The target was dTDP-4-dehydrorhamnose 3,5-epimerase from Hyphomonadaceae.

Target sequence: MEIEHLDLPGLMLVTPRVFEDGRGSFSEMFNEREFQRRTGVDFRVVQVNRSVSAQINTIRGLHAQMPPDAQAKLLRVEHGRILDCVVDIRRGSPTYLGSVTIELSDEDDTQLFVPKGFLHGFRTMEPNTRVIYKVDAHYSPQTERSVRFDDADLGCDWQLVGGEELHLSDKDRDGMAFTDLDNAFAYQPVRM

Starting minibinder: MEERTFTTPSGETRPFEVAPLSRNGRNGDLYFRFPGGDPTPEQLAAAYEEVARLREEDRRARRR

Predicted complex (target, then binder):
Amino acid sequence: MEIEHLDLPGLMLVTPRVFEDGRGSFSEMFNEREFQRRTGVDFRVVQVNRSVSAQINTIRGLHAQMPPDAQAKLLRVEHGRILDCVVDIRRGSPTYLGSVTIELSDEDDTQLFVPKGFLHGFRTMEPNTRVIYKVDAHYSPQTERSVRFDDADLGCDWQLVGGEELHLSDKDRDGMAFTDLDNAFAYQPVRM
Amino acid sequence: MEERTFTTPSGETRPFEVAPLSRNGRNGDLYFRFPGGDPTPEQLAAAYEEVARLREEDRRARRR
């Protein structure tokens, strides 16, 4: 398991080892004990989700669940390609409202770990893109929030050149402005 | 990857590797690794302080 830290505290790339032989390959895509040992993060998966987006330029997000149902996420592209955006919304964070935009694809087994207290979304860059993500809290419609993917205050760079046809759910299309979000996240330096 | 160092509040100096998050990422986004073994929480915090310094240097270099 290889760990690469991104410049928002707690945001990480997680790359499994691949063991090859004459039959093909084996990899431990996630090992909870090894992850805790390597990072100090207690990530206990309770739900695994799959999204399948038929069309290129499908946008999902930006999403977060508020406390007490906050989610950390570990996500991977099983097929296709995405541009993933995360925004640090932990009040008092040294990187508050800082964002990272990163390309992920099926070309490797690299996974993105998104801590609690981040808005998350992605734009698909290929048809039939398939994303698998593990979460440590169950879906909670009472605490789920959808913020506009193109919110002027958040700095997500979706790399749109103009004229693209975007595909969003009604919920995401009608997402709130960040300034209207009942943001309950606070930064905890010991627990990034 | 570029080799950098950080110094903890206790005065310990340790190397780590830093690179731009270069593909379709924004300028100024960085990633970093600890080839000498997993950092303690104090060491990780000191590394983030160094990354913040690098990010500020990059931001200043872009202002005209």

All the structures and effects on binding described here came from computational prediction, not from laboratory tests.

The first mutant changed the binder's leucine 30 to glycine and tyrosine 48 to phenylalanine. It was predicted to perform far worse than the parent sequence, here the starting design, and no reliable pose emerged. Leu30 had made backbone hydrogen bonds with target Asp7, while Tyr48 had hydrogen-bonded to the backbone of target Leu6 and Gly10. Glycine tends to loosen a strand and phenylalanine lacks the hydroxyl, so either edit could have been responsible.

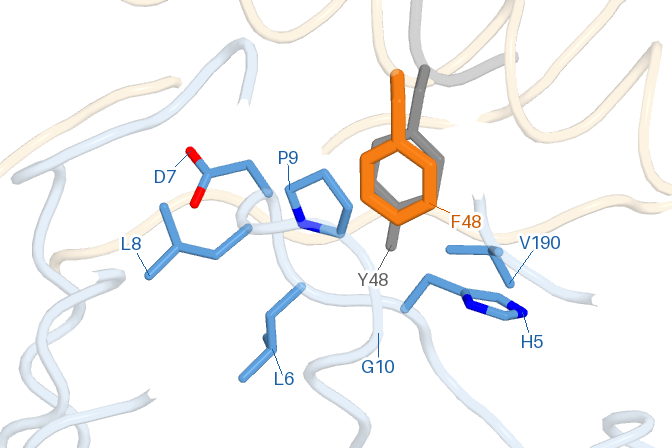
Tyrosine 48 to phenylalanine near target Leu6, Asp7, Pro9 and Gly10, with the old side chain gray, the new one orange and target residues blue. The close-ups each come from a single predicted structure, whose polar contacts are dashed; a bond that most other predictions lack is treated as absent in the text.

Changing arginine 26 to histidine and phenylalanine 34 to leucine was classed as lowering predicted affinity, and the placement was again uncertain. From a binder loop, Arg26 had hydrogen-bonded to target Ser99 and rested against Asp157; on the third strand, Phe34 had lain against target His5. The shorter histidine may have lacked the reach, or leucine the flat aromatic face.

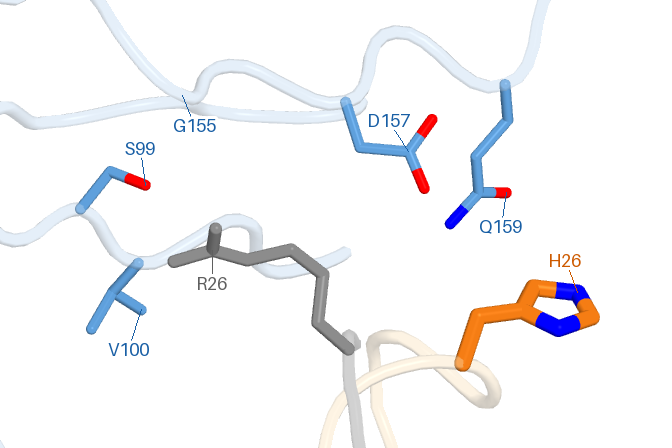
Arginine 26 to histidine near target Ser99 and Asp157.

Changing glycine 36 to valine was expected to tighten binding, and this mutant became the parent sequence. Neither residue made steady contact with the target from this loop. Elsewhere, binder Arg23 gained a hydrogen bond to the backbone of target Glu103, and binder Tyr31 settled against target Leu6. Valine may have helped indirectly by restricting the loop.

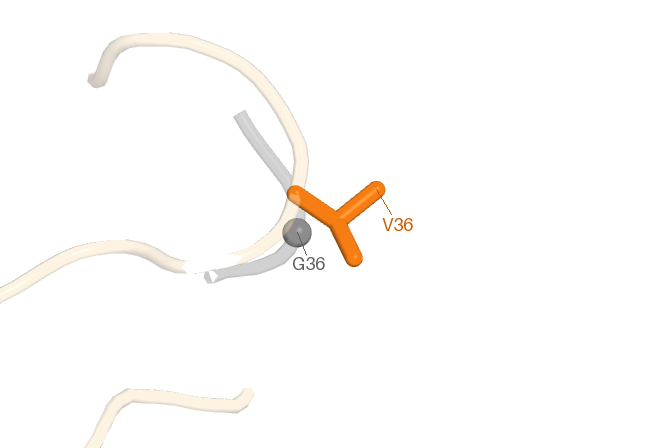
Glycine 36 to valine, with no target residue close enough to draw.

Applied together, proline 20 to aspartate and arginine 33 to valine were predicted to be highly detrimental, leaving no dependable pose. Pro20, on the binder's second strand, had no lasting target contact, but Arg33, on the third, had formed a salt bridge with target Glu2 and leaned on Glu4. Losing a positive charge beside these glutamates was the likelier cause, though the added aspartate could have contributed.

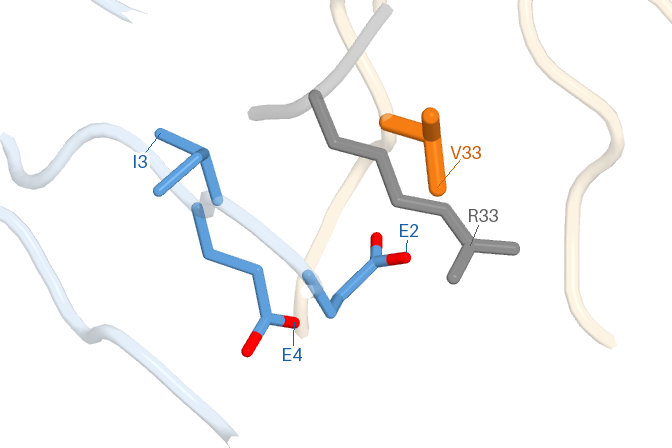
Overlay of arginine 33 to valine near target Glu2 and Glu4.

The next mutant combined glutamate 17 to arginine with proline 35 to valine. By the model's reckoning it was a far stronger binder, and it became the parent sequence. Position 17 made no steady contact before or after, whereas Val35, unlike the proline, packed against target Glu4.

The pose also shifted. The binder's third strand now ran along the target in a new register, with Phe32 opposite Asp7 and Phe34 opposite His5. Binder Leu21 picked up target Val100 and binder Ser22 engaged Thr101, while binder Arg23 let go of Ile102 and Glu103. Valine suits a strand better than proline and restores a backbone NH, which may have favored this pairing, but its effect could not be separated from that of Arg17.

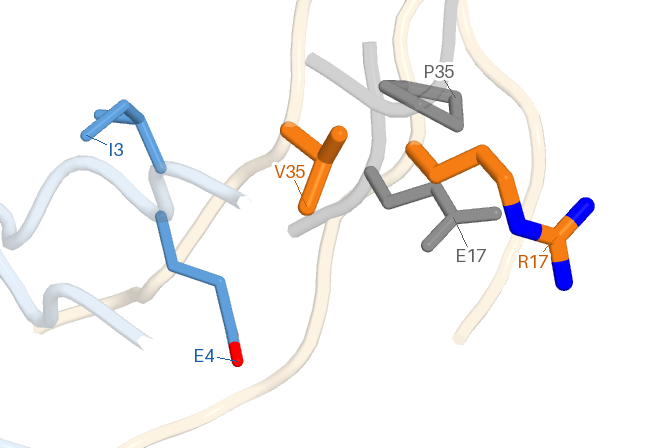
Overlay of proline 35 to valine and glutamate 17 to arginine, with target Ile3 and Glu4.

The mutant changing arginine 33 to lysine was predicted to perform far worse than the parent sequence and could not be placed with confidence. In the shifted pose, Arg33 had formed a salt bridge with target Glu4. Since lysine kept the charge, the position seemed to need something more, perhaps arginine's reach or the broad hydrogen-bonding edge of its guanidinium group.

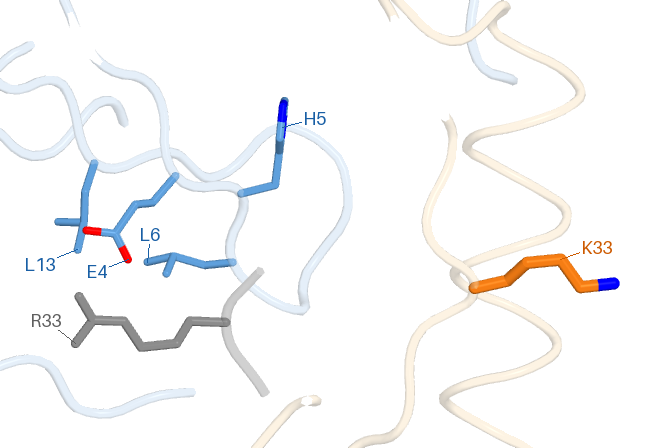
Overlay of arginine 33 to lysine near target Glu4, His5 and Leu6.

Leucine 44 to phenylalanine, in the binder's helix, was classed as preserving predicted affinity, so the parent sequence stayed. The ring kept leucine's contact with target His5 and reached Val190 and Met192. Meanwhile, binder Asn24 traded its contacts with target Val100 and Thr101 for ones with Leu154 and Gly155. There was apparently room for a larger hydrophobic group, but little reward for it.

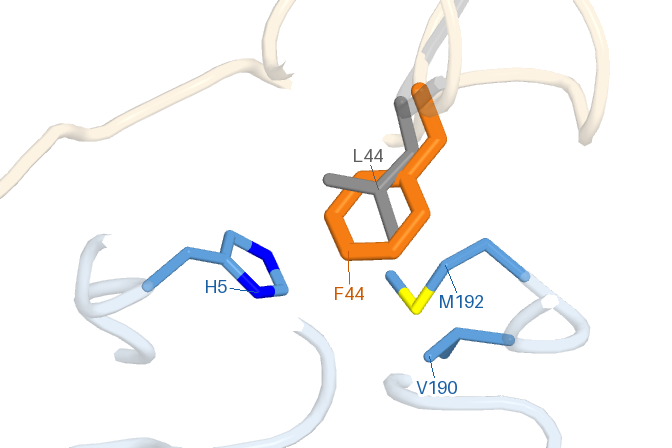
Leucine 44 to phenylalanine near target His5, Val190 and Met192.

Changing arginine 33 to glutamine together with leucine 44 to valine was expected to make binding much weaker, and no convincing complex formed in the prediction. Neutral glutamine could not reproduce the salt bridge to target Glu4, and valine may have been too short to reach His5. Given the lysine result, losing Arg33 could have been enough by itself.

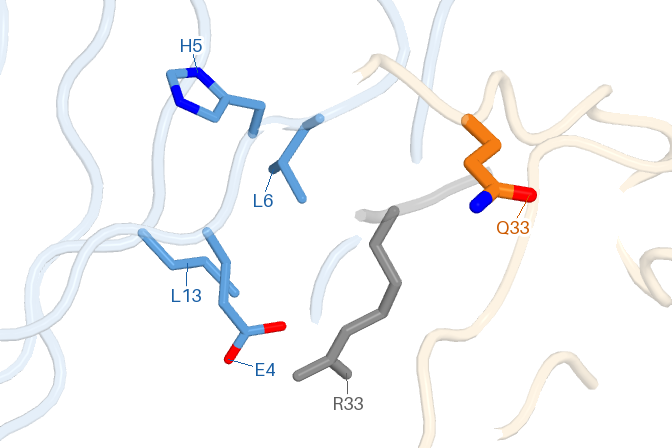
Overlay of arginine 33 to glutamine near target Glu4, His5 and Leu6.

Serine 22 to asparagine with phenylalanine 32 to arginine was predicted to be severely detrimental, with the pose left unresolved. Ser22, on the binder's second strand, had fitted against target Thr101 and hydrogen-bonded to its backbone, while Phe32 had paired backbone to backbone with target Asp7. Asparagine might have crowded the first site, or a flexible, charged arginine might have unsettled the strand at the second.

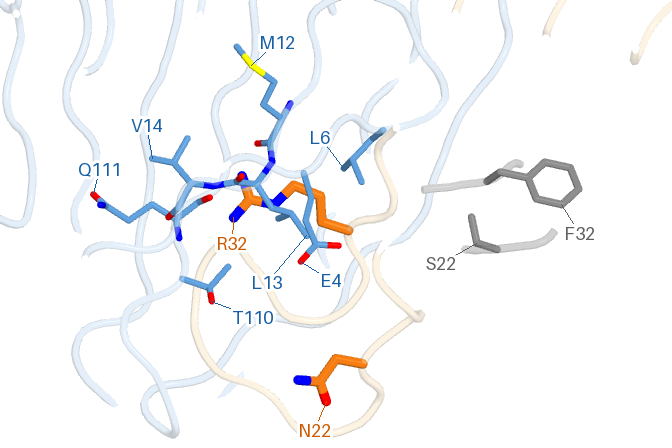
Overlay of phenylalanine 32 to arginine and serine 22 to asparagine, with target Glu4, Leu6 and Leu13.

With tyrosine 31 to aspartate and phenylalanine 34 to asparagine, the model reckoned the mutant a far weaker binder and found no trustworthy pose. Tyr31 had lain across target Asp7, Leu8, Gly98 and Val100, and Phe34 had both packed on His5 and paired with its backbone. Both replacements were small, polar and poor strand formers, and aspartate also brought negative charge to a largely nonpolar patch beside Asp7. Any of these could have contributed.

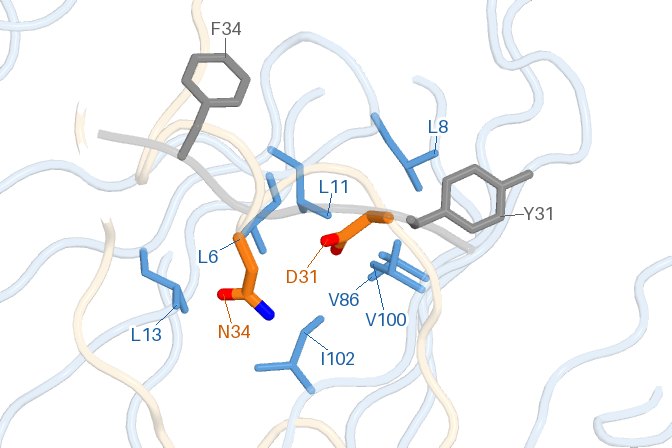
Overlay of tyrosine 31 to aspartate and phenylalanine 34 to asparagine, with target Leu6, Leu8, Val100 and Ile102.

The mutant carrying glycine 37 to glutamate and alanine 46 to serine was predicted to outperform the parent sequence, and replaced it. Neither the loop position nor the helix position touched the target steadily, before or after. Binder Asn24 gained hydrogen bonds to target Ser99 and the Leu154 backbone and packed on Gly155, giving up Val100 and Thr101. The same rearrangement had accompanied Phe44 without benefit, however, so the contacts did not explain the gain.

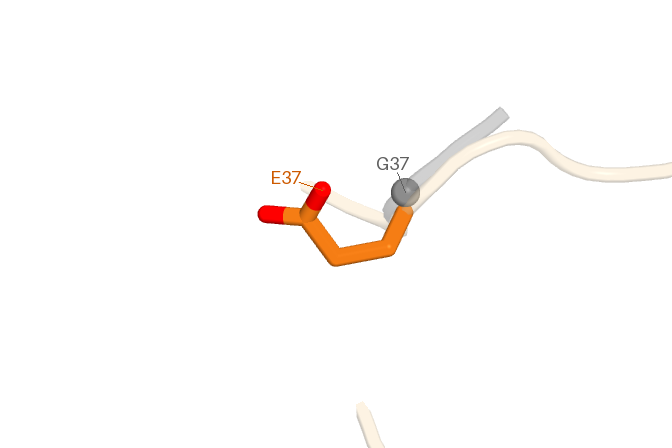
Glycine 37 to glutamate, with no target residue close enough to draw.

Leucine 21 to methionine with tyrosine 48 to arginine was classed as reducing predicted affinity. Met21 covered the same target residues as leucine: Leu6, Val100 and Ile102. Arg48 kept the hydrogen bond to the Leu6 backbone and the contact with Pro9, but no longer packed on Asp7. Binder Ser22 also lost target Thr101, and binder Asn24 its bond to Ser99. Methionine may have nudged the second strand, or arginine may have been a poor substitute for the ring.

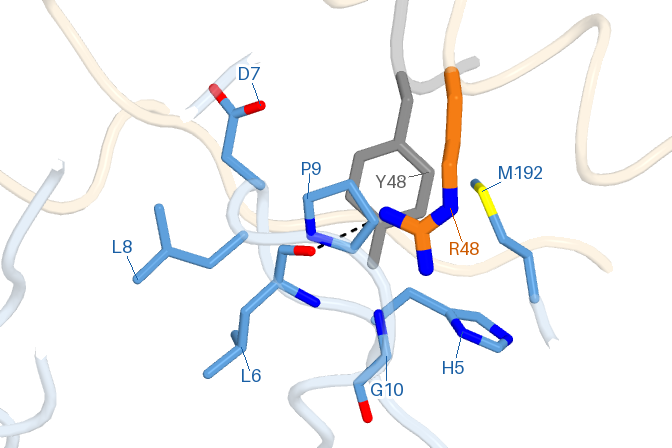
Tyrosine 48 to arginine near target Leu6, Asp7 and Pro9.

Changing both tyrosine 48 and arginine 55 to phenylalanine was expected to weaken binding greatly. Phe48 still met target Pro9 but lost the hydrogen bond to Leu6 and the packing on Asp7, while Phe55 only grazed Asp7, where arginine had made a salt bridge. Binder Pro41 gained a contact with target Met192, but binder Asp38 lost its salt bridge to target Arg38, and binder Asn24 its bond to Leu154. The helix appeared to depend on polar anchors that plain aromatic rings could not supply.

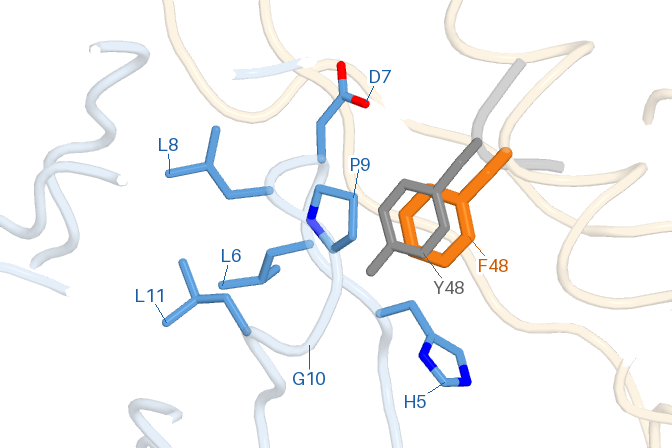
Tyrosine 48 to phenylalanine near target Leu6, Asp7 and Pro9.

Applied to this binder, valine 35 to arginine was predicted to be about neutral and was not carried forward. Arginine kept the packing against target Glu4 and added a salt bridge to it. Binder Arg33 already paired with that glutamate, so another positive charge may have had little to offer.

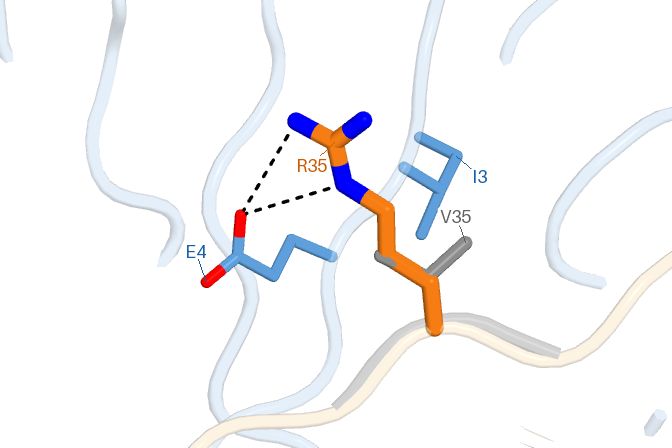
Valine 35 to arginine near target Ile3 and Glu4.

Valine 35 to aspartate with leucine 44 to glutamine gave, by the model's reckoning, a far weaker binder with no well-defined pose. Aspartate put a negative charge where valine had touched target Glu4, and glutamine put a polar group where leucine had packed on His5. Charge repulsion and lost packing were both plausible causes.

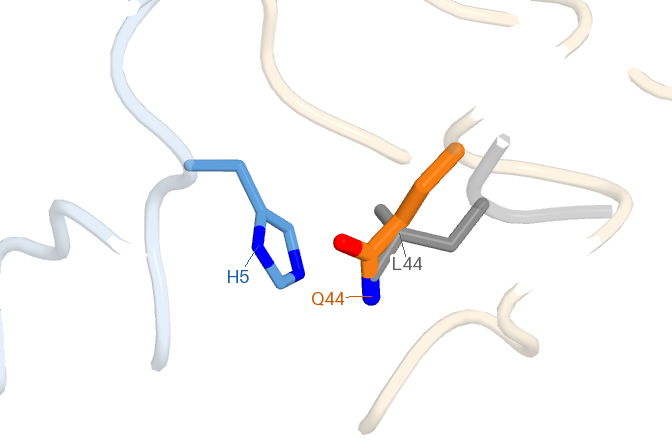
Overlay of leucine 44 to glutamine near target His5.

The best design overall therefore carried glutamate 17 to arginine, proline 35 to valine, glycine 36 to valine, glycine 37 to glutamate and alanine 46 to serine. It was predicted to bind far better than the starting design, with a confidently modelled interface.

Final sequence: MEERTFTTPSGETRPFRVAPLSRNGRNGDLYFRFVVEDPTPEQLASAYEEVARLREEDRRARRR

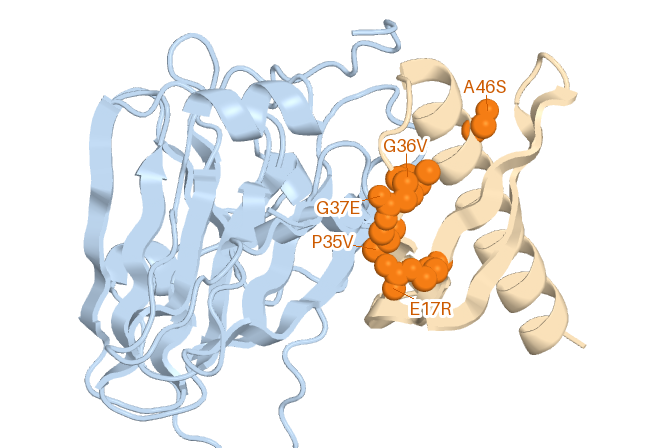
The final complex, with the target pale blue, the binder pale orange and the side chains that differ from the start as orange spheres.

Taken together, the predictions favored a binder strand paired with the target's Glu4 to Asp7 stretch, with aromatic residues at binder positions 31, 32 and 34 and arginine at 33 facing Glu4. Valine or arginine served at 35, and valine was preferred to glycine at 36. On the helix, they favored leucine or phenylalanine at 44 against target His5, tyrosine at 48 to bond with the Leu6 backbone, and arginine at 55 for Asp7. Binder Leu21 covered the hydrophobic patch of target Leu6, Val100 and Ile102, with polar Ser22 and Asn24 supplying hydrogen bonds alongside.

The clearest thing to avoid was replacing Arg33, even with lysine. Evidence from paired edits also argued against stripping the strand's aromatic rings, removing the helix's polar anchors or placing an acid beside target Glu4. Extra contacts alone did not ensure better predicted binding, and the gains came from edits at positions that had not been touching the target steadily.